Mutating a nanobody against a Bacteroidota glycosyl transferase domain protein

The target is a glycosyl transferase family 1 domain-containing protein from Bacteroidota.

Target sequence: MIVPLFSGSGIRIKIIEGMALGKAIISTAIGAEGIDYKNGENILIANTPEEFLEAVEKCSESREFCNFIGSNARKLIEEKHNLDLITQKLEKFYKMVLEN

Starting nanobody, numbered sequentially along the chain: QVKLQESGGGLVQPGGSLRLSCASSVPLSSIGTMGWYRQAPGKQRELVAGISRSGSTYYADSVKGRFTISRDDAKNTVFLQMNSLTTEDTAVYYCNANERSSRPFRDYWGQGTQVTVSS

Folding the sequences together gives this model.
């Protein structure tokens, strides 16, 4: 499954949520900031529309590749970002969105 | 620039084994994932086995239990051990690498090596 996410102040929570669900994430480097990702292993970094299209095409052509990247993403969330850290980031994001 | 060179393909009888090699022009530590894809005549290319820098592996259902992917960081090489081959495994096998760098996602392919399983 492909979840194309672009940079934005509220988007990091959706990236973490998607990774925890085992989704293949395409994100800008700014959007994924603060996540201990490895580009090409557990996330696909794209900073221009052309780079985004290349990543989407790769994932669209190979469901198996998407599943592989997504499973690596879930492993990262489970091993390196514990539930408490995920909860704190989600709470911070919701507070920011609700107060603005 | 990552360059990938496959070897080890050939003709084999059903039930036989082959070991494919993919030599990388760069250290495997700089690569996010490597994988073996195959493409049979008239079919789309499919990922059959993958291995991450962290050692996580992936296998397509059609090859689980028969194929093993591994890596040798000292030789900058990824291997695919293919056992219990059937005629349905006949395809061109391609090595693929996804660059792990601060740069945006990049995808690199080898030239391919033919595997033919003939009864």
């Amino acid at each position: 499954m492909i979840v194309p996410l672009f940079s934005g102040s509220g988007i990091r929570i959706k990236i973490i949520e998607g990774m925890a669900l085992g989704k293949a994430i395409i994100s800008t480097a700014i959007g994924a900031e603060g996540i201990d990702y490895k580009n090409g292993e557990n996330i696909l970094i794209a900073n221009t529309p052309e780079e985004f299209l290349e990543a989407v095409e790769k994932c669209s052509e190979s469901r198996e590749f998407c599943n592989f990247i997504g499973s690596n993403a879930r492993k990262l969330i489970e091993e390196k970002h514990n539930l408490d850290l995920i909860t704190q980031k989600l709470e911070k994001f919701y507070k920011m969105v609700l107060e603005n | 620039q990552v360059k990938l060179q496959e070897s080890g393909g050939g003709l084999v009888q059903p039930g036989g084994s082959l070991r494919l090699s993919c030599a990388s022009s760069v250290p495997l530590s700089s690569i996010g994932t490597m994988g073996w894809y195959r493409q049979a005549p008239g079919k789309q290319r499919e990922l059959v086995a993958g291995i991450s820098r962290s050692g996580s592996t992936y296998y397509a259902d059609s090859v689980k239990g028969r194929f093993t992917i591994s890596r040798d960081d000292a030789k900058n090489t990824v291997f695919l051990q293919m056992n219990s081959l059937t005629t349905e495994d006949t395809a061109v096998y391609y090595c693929n690498a996804n660059e792990r760098s601060s740069r945006p996602f990049r995808d690199y392919w080898g030239q391919g090596t033919q595997v033919t399983v003939s009864s």

All structures and binding effects described here come from computation, not measurement.

1. Q: What does Arg53→Asn + Arg100→Gly, in CDR2 and CDR3, do to the starting nanobody?

A: The pair is computed to be highly favorable. The starting nanobody has no reliable placement on the target, whereas this design docks, with its Asn53 near target Lys38 and Glu41 and its Gly100 grazing target Asn39. Such light contacts suggest that the benefit lies in removing an obstructive arginine, though neither mutation can be credited alone. This design becomes the template, the background for further mutation.

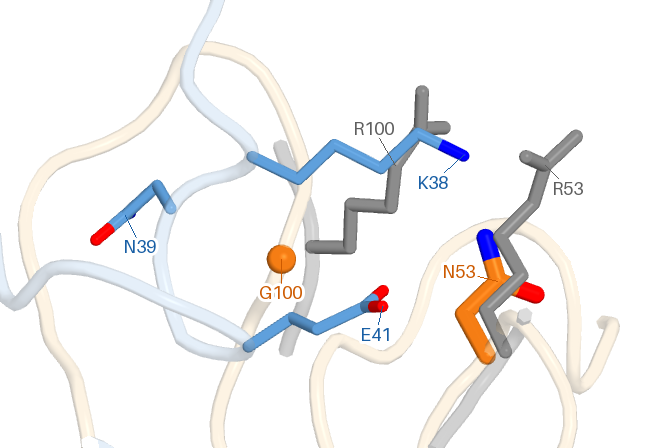
Arg53→Asn + Arg100→Gly beside target Lys38, Asn39 and Glu41, with old side chains gray, new ones orange and target residues blue. Throughout, dashed lines are the polar contacts of just the one model drawn; some don't hold up in repeat predictions, and the text doesn't count them.

2. Q: How does Gly50→Lys in CDR2 compare with the template?

A: It is expected to reduce affinity sharply. Binder Gly50 lies just within reach of target Phe68, and with lysine there no convincing complex is predicted. A long, charged side chain probably fits poorly beside this aromatic ring. The template keeps Gly50.

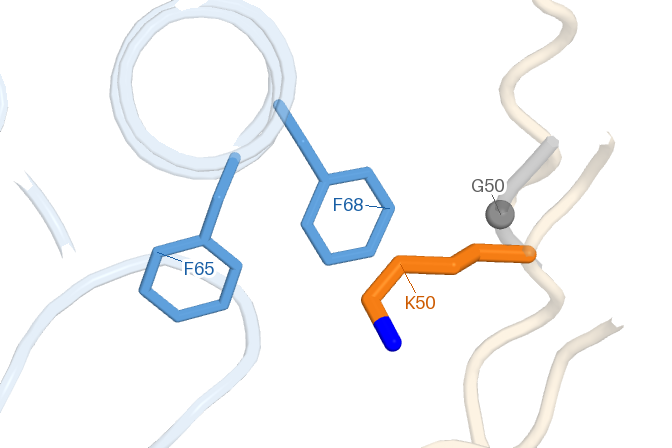
Gly50→Lys with target Phe65 and Phe68.

3. Q: What follows from Ser52→Arg in CDR2?

A: The computed effect is strongly unfavorable. Binder Ser52 rests against target Glu41, but the arginine design cannot be placed reliably. Although arginine could in principle pair with glutamate, the space seems too tight for it, and serine stays.

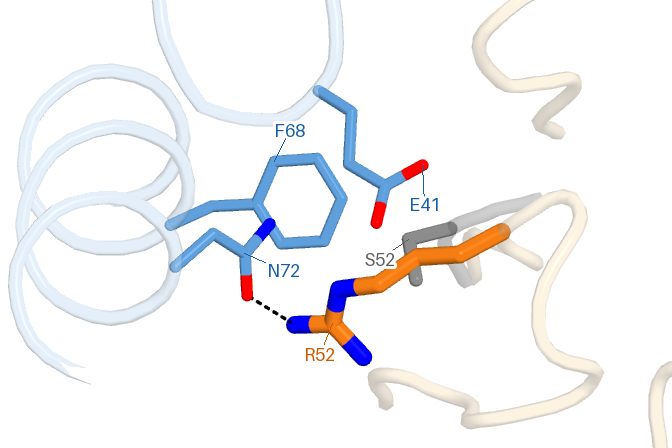
Ser52→Arg with target Glu41, Phe68 and Asn72.

4. Q: What is the effect of Gly50→Arg?

A: A large drop in affinity is expected, so the template is unchanged. As with lysine, replacing the glycine next to target Phe68 leaves the binding mode uncertain. Both replacements are long and positive, so size, charge or both could be responsible.

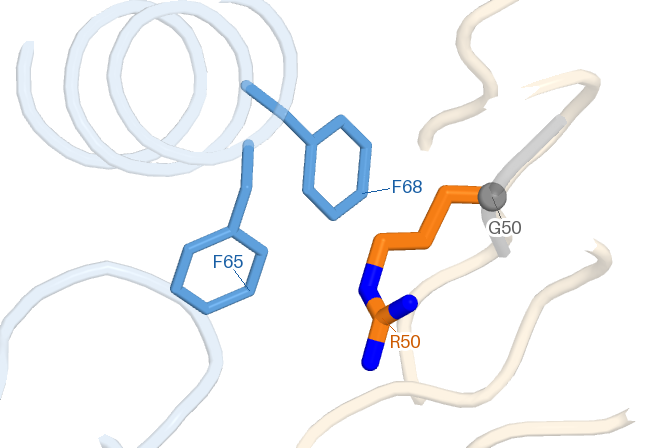
Gly50→Arg with target Phe65 and Phe68.

5. Q: How does Gly32→Arg in CDR1 fare?

A: It is computed to be unfavorable. Binder Gly32 skims target Asn39, Gly40 and Glu41, while arginine lies against Lys38 and Glu41 and hydrogen-bonds to the Asn39 backbone. Despite some added packing elsewhere, binder Thr33 loses its hydrogen bonds to target Gly40, binder Asn96 loses its bond to target Lys58, and binder Glu46 approaches the like-charged target Glu64. These costs apparently outweigh the gains, and Gly32 is retained.

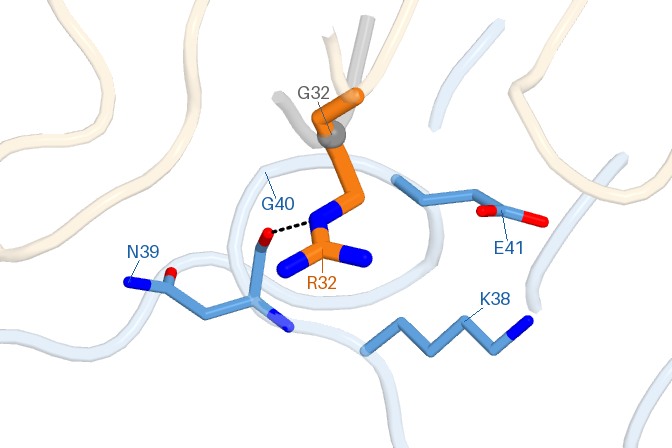
Gly32→Arg with target Lys38, Asn39, Gly40 and Glu41.

6. Q: What happens with Ser52→Gly + Ser54→Asp in CDR2?

A: Together they are expected to reduce affinity. In the template, Ser52 sits against target Glu41 and Ser54 hydrogen-bonds to it. Gly52 only brushes target Glu41 and Phe68, and Asp54 forms a salt bridge with target Lys75 but brings its negative charge close to Glu41. That glutamate plausibly prefers hydroxyl partners, although the two effects cannot be separated. Neither mutation is kept.

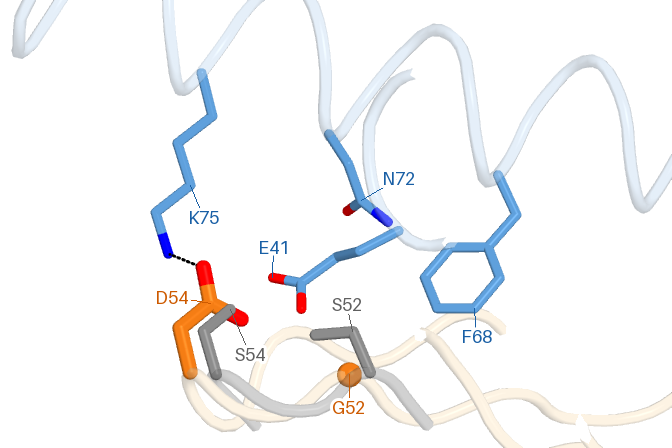
Ser52→Gly + Ser54→Asp with target Glu41, Phe68, Asn72 and Lys75.

7. Q: What does Pro104→Gly do in CDR3?

A: This mutation is expected to enhance affinity. Proline presses against target Glu51, whereas glycine makes only light contact with target Asn39, Ile45, Asn47 and Glu51. Elsewhere, the backbones of binder Ser29 and Glu99 gain hydrogen bonds to target Lys38 and Asn39, respectively, and binder Asn53 settles against Lys38, though binder Asn98 loses its bond to target Lys58. A more flexible CDR3 may let the loops seat better. Gly104 joins the template.

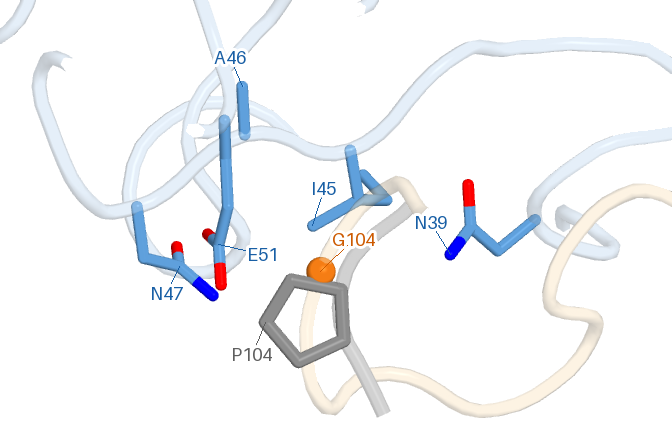
Pro104→Gly with target Asn39, Ile45, Ala46, Asn47 and Glu51.

8. Q: How does Asp107→Glu in CDR3 compare?

A: Predicted affinity is about the same. Both acids form a salt bridge with target Lys58, but glutamate gives up aspartate's packing and backbone hydrogen bond with target Glu54, and binder Asn96 loses its bond to Lys58. The Glu54 contacts therefore seem dispensable. Asp107 stays.

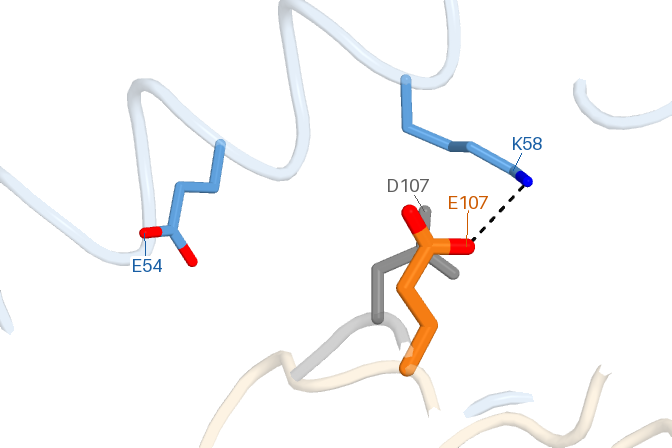
Asp107→Glu with target Glu54 and Lys58.

9. Q: What comes of Asn53→Gly in CDR2?

A: It is computed to be neutral and is not adopted. Asparagine's packing against target Lys38 gives way to a hydrogen bond from the glycine backbone to target Glu41, while other backbone bonds shift in CDR2 and CDR3. The asparagine side chain appears to contribute little that cannot be replaced.

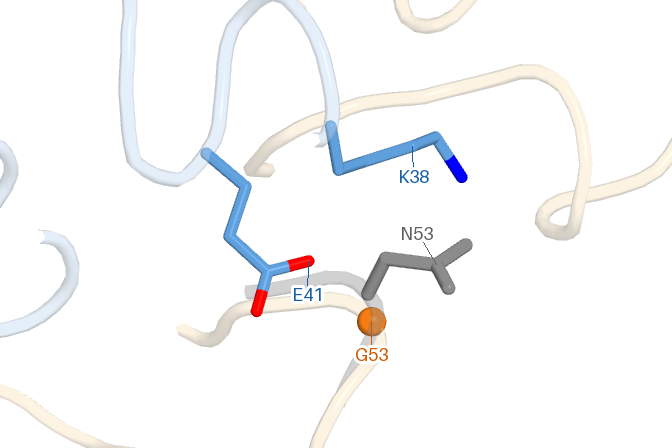
Asn53→Gly with target Lys38 and Glu41.

10. Q: What is predicted for Ser52→His?

A: Affinity is expected to fall steeply. Binder Ser52 both touches and hydrogen-bonds to target Glu41 in this template, and histidine leaves no dependable model of the complex. Taken with the arginine result, this suggests a site too cramped for large side chains. Serine remains.

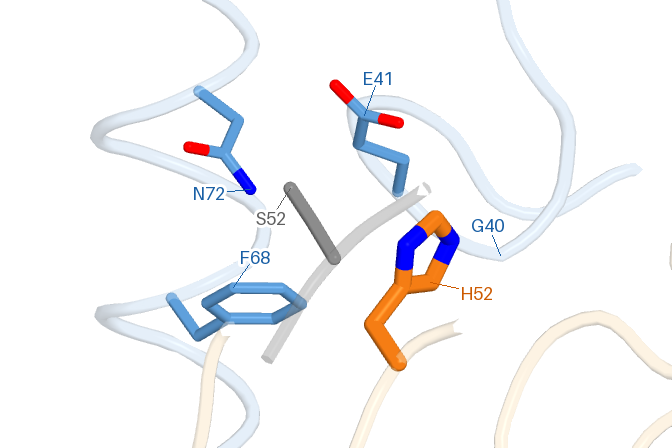
Ser52→His with target Gly40, Glu41, Phe68 and Asn72.

11. Q: How does the template respond to Gly100→Ser in CDR3?

A: The mutation is computed to be unfavorable. The Gly100 backbone hydrogen-bonds to target Lys38, whereas serine merely grazes target Asn39. Binder Ser29 and Asn53 also lose their contacts with Lys38, and binder Glu99 its bond to Asn39. Glycine, which is kept, may permit a loop shape that even a small side chain disturbs.

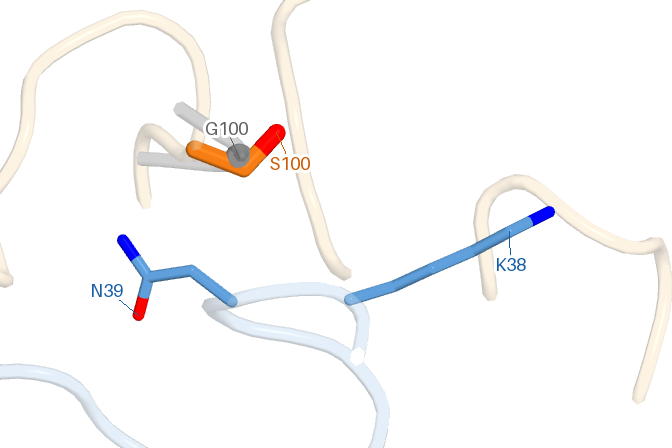
Gly100→Ser with target Lys38 and Asn39.

12. Q: What about Asn53→Lys?

A: Little change in affinity is expected. Lysine leaves asparagine's place against target Lys38 and only just reaches target Glu41, with no salt bridge. Binder Arg103 gains a backbone hydrogen bond to target Asn39, while binder Ser29, Ser52 and Glu99 lose bonds to the target. The contacts do not explain why this costs so little. The template retains Asn53.

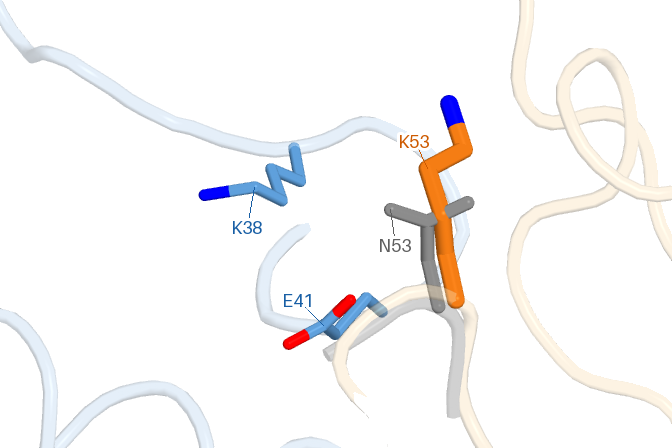
Asn53→Lys with target Lys38 and Glu41.

13. Q: What results from Tyr58→Gly + Gly100→Leu, in CDR2 and CDR3?

A: The combination is computed to be very unfavorable and is set aside. In the template, Tyr58 lies against target Glu64 and Phe68, and the Gly100 backbone bonds to target Lys38. The new design has no well-defined docking position. Lost aromatic packing, crowding at position 100 or both could account for this.

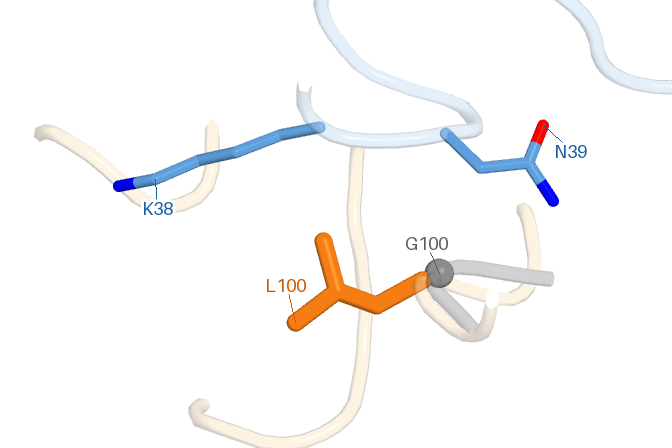
Gly100→Leu with target Lys38 and Asn39.

14. Q: How does Thr57→Ser in CDR2 fare?

A: The computed effect is negligible. Either residue makes only glancing contact with target Phe68, so threonine's methyl group seems unimportant. The bond from binder Gly100 to target Lys38 disappears without evident cost. Thr57 is left in place.

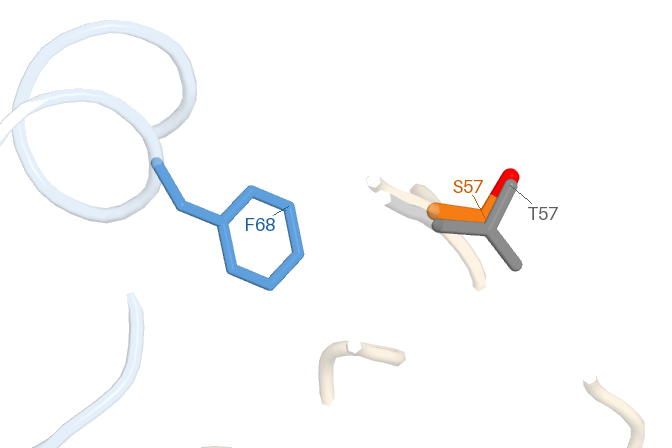
Thr57→Ser with target Phe68.

15. Q: What does Asp107→Gln do?

A: It is expected to leave affinity essentially unchanged. Glutamine replaces the salt bridge to target Lys58 with a hydrogen bond, still lies against that lysine and drops the contacts with target Glu54. Binder Asn98 also gains a bond to Lys58, so neutral polar partners seem to serve about as well as an acid. The template keeps aspartate.

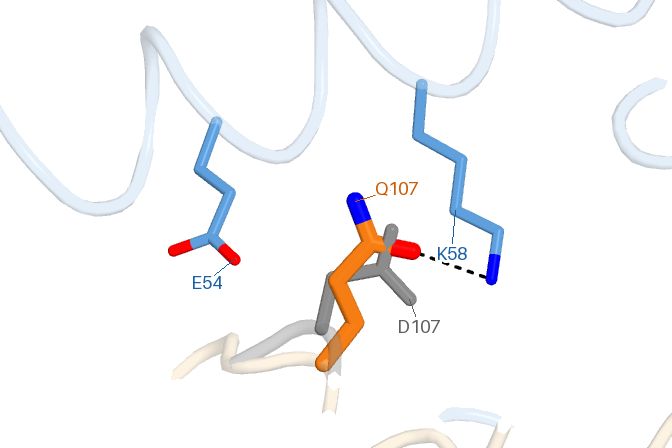
Asp107→Gln with target Glu54 and Lys58.

16. Q: What is the outcome of Ser56→Asn + Gly100→Val, in CDR2 and CDR3?

A: This design is expected to reduce affinity and is not carried forward. Binder Ser56 touches target Phe68 and hydrogen-bonds to target Lys75, while asparagine bonds to target Asn72 and rests against it and Lys75. Val100 lacks glycine's backbone bond to target Lys38 and only brushes Asn39, and binder Ser29 and Asn53 again lose contacts with Lys38. The resemblance to Gly100→Ser points toward valine, but Asn56 is not tested alone.

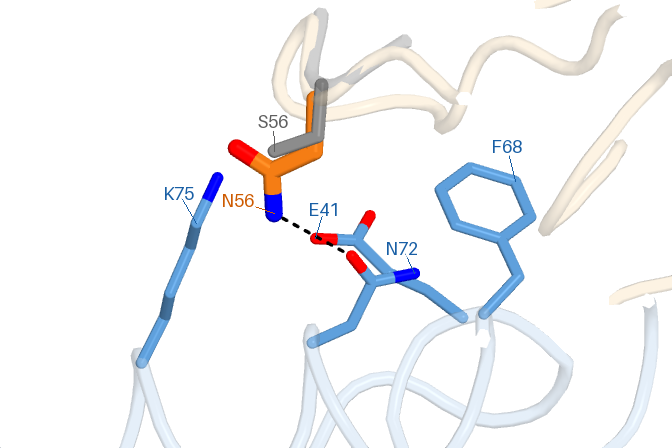
Ser56→Asn with target Glu41, Phe68, Asn72 and Lys75.

17. Q: What happens with Arg103→His in CDR3?

A: No appreciable change is computed. Both residues sit at the fringe of target Asn47 and Glu51, and the other contacts are unaffected, which suggests that this side chain does little at the interface. Arg103 stays.

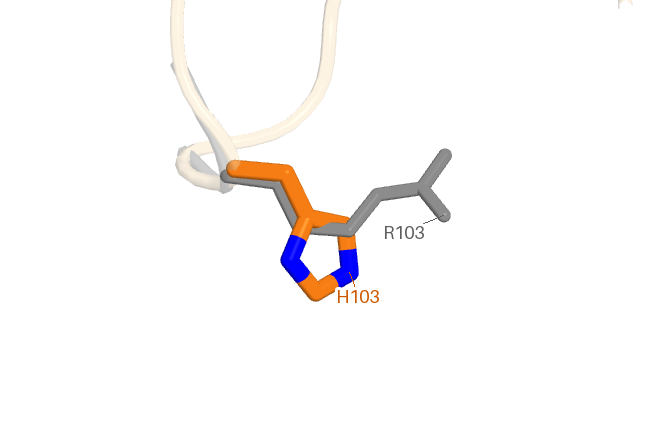
Close-up of Arg103→His, with no target residue near enough to be drawn.

18. Q: How does Thr33→Ser in CDR1 compare with the template?

A: It is computed to be favorable. Like threonine, serine lies against target Phe68 and hydrogen-bonds to the target Gly40 backbone through both its own backbone and its side chain, so the local contacts do not explain the gain. Elsewhere, binder Asn98 bonds to target Lys58 and the Gly104 backbone to target Asn39, while binder Gly100 and Asp107 lose contacts with target Lys38 and Glu54, respectively. Removing the methyl group may let CDR3 settle differently. Ser33 enters the template.

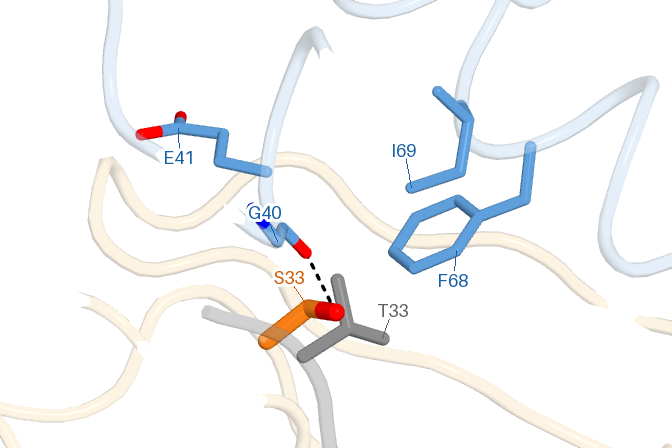
Thr33→Ser with target Gly40, Glu41, Phe68 and Ile69.

The best design overall carries Thr33→Ser + Arg53→Asn + Arg100→Gly + Pro104→Gly. Its interface is modelled with confidence, and it is predicted to bind far better than the starting nanobody.

Final sequence: QVKLQESGGGLVQPGGSLRLSCASSVPLSSIGSMGWYRQAPGKQRELVAGISNSGSTYYADSVKGRFTISRDDAKNTVFLQMNSLTTEDTAVYYCNANEGSSRGFRDYWGQGTQVTVSS

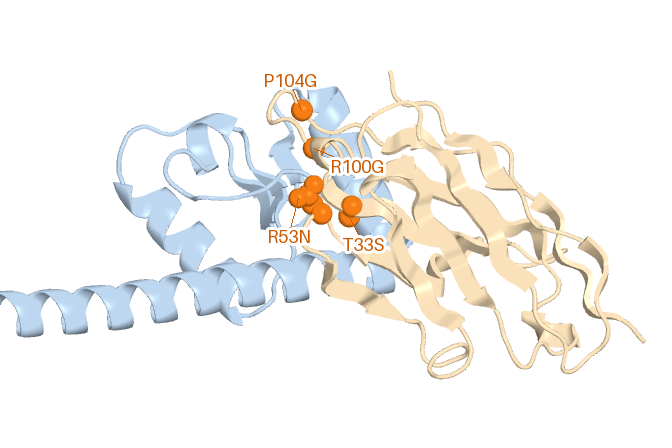
The whole final complex, with the target pale blue, the binder pale orange and side chains that differ from the start as orange spheres.

What does this target want from a binder? The predictions favor small residues that let the binder's loops approach the target loop from Lys38 to Glu41. Binder Ser33 bonds to the target Gly40 backbone, and the hydroxyls of binder Ser52 and Ser54 engage target Glu41. Glycine is preferred at binder positions 100 and 104, in a stretch whose backbone bonds to target Asn39 and Asn47. Target Lys58 takes polar partners at binder Asn96, Asn98 and position 107, where aspartate, glutamate and glutamine do about equally well.

Larger side chains supply much of the modelled packing, though none is tested alone. Binder Phe105 lies against target Leu44, Ala46 and the helix from Glu51 to Lys58, and pairs its backbone with target Ile45. Binder Leu47 and Tyr58 together cover target Glu64, Phe65 and Phe68, while binder Ser56 bonds to target Lys75.

Binder positions 53, 57 and 103 tolerate the single mutations tried. The predictions argue against long, positive side chains at 32 and 50, bulk at 52, replacing glycine at 100, and removing the hydroxyl at 52 while placing an acid at 54.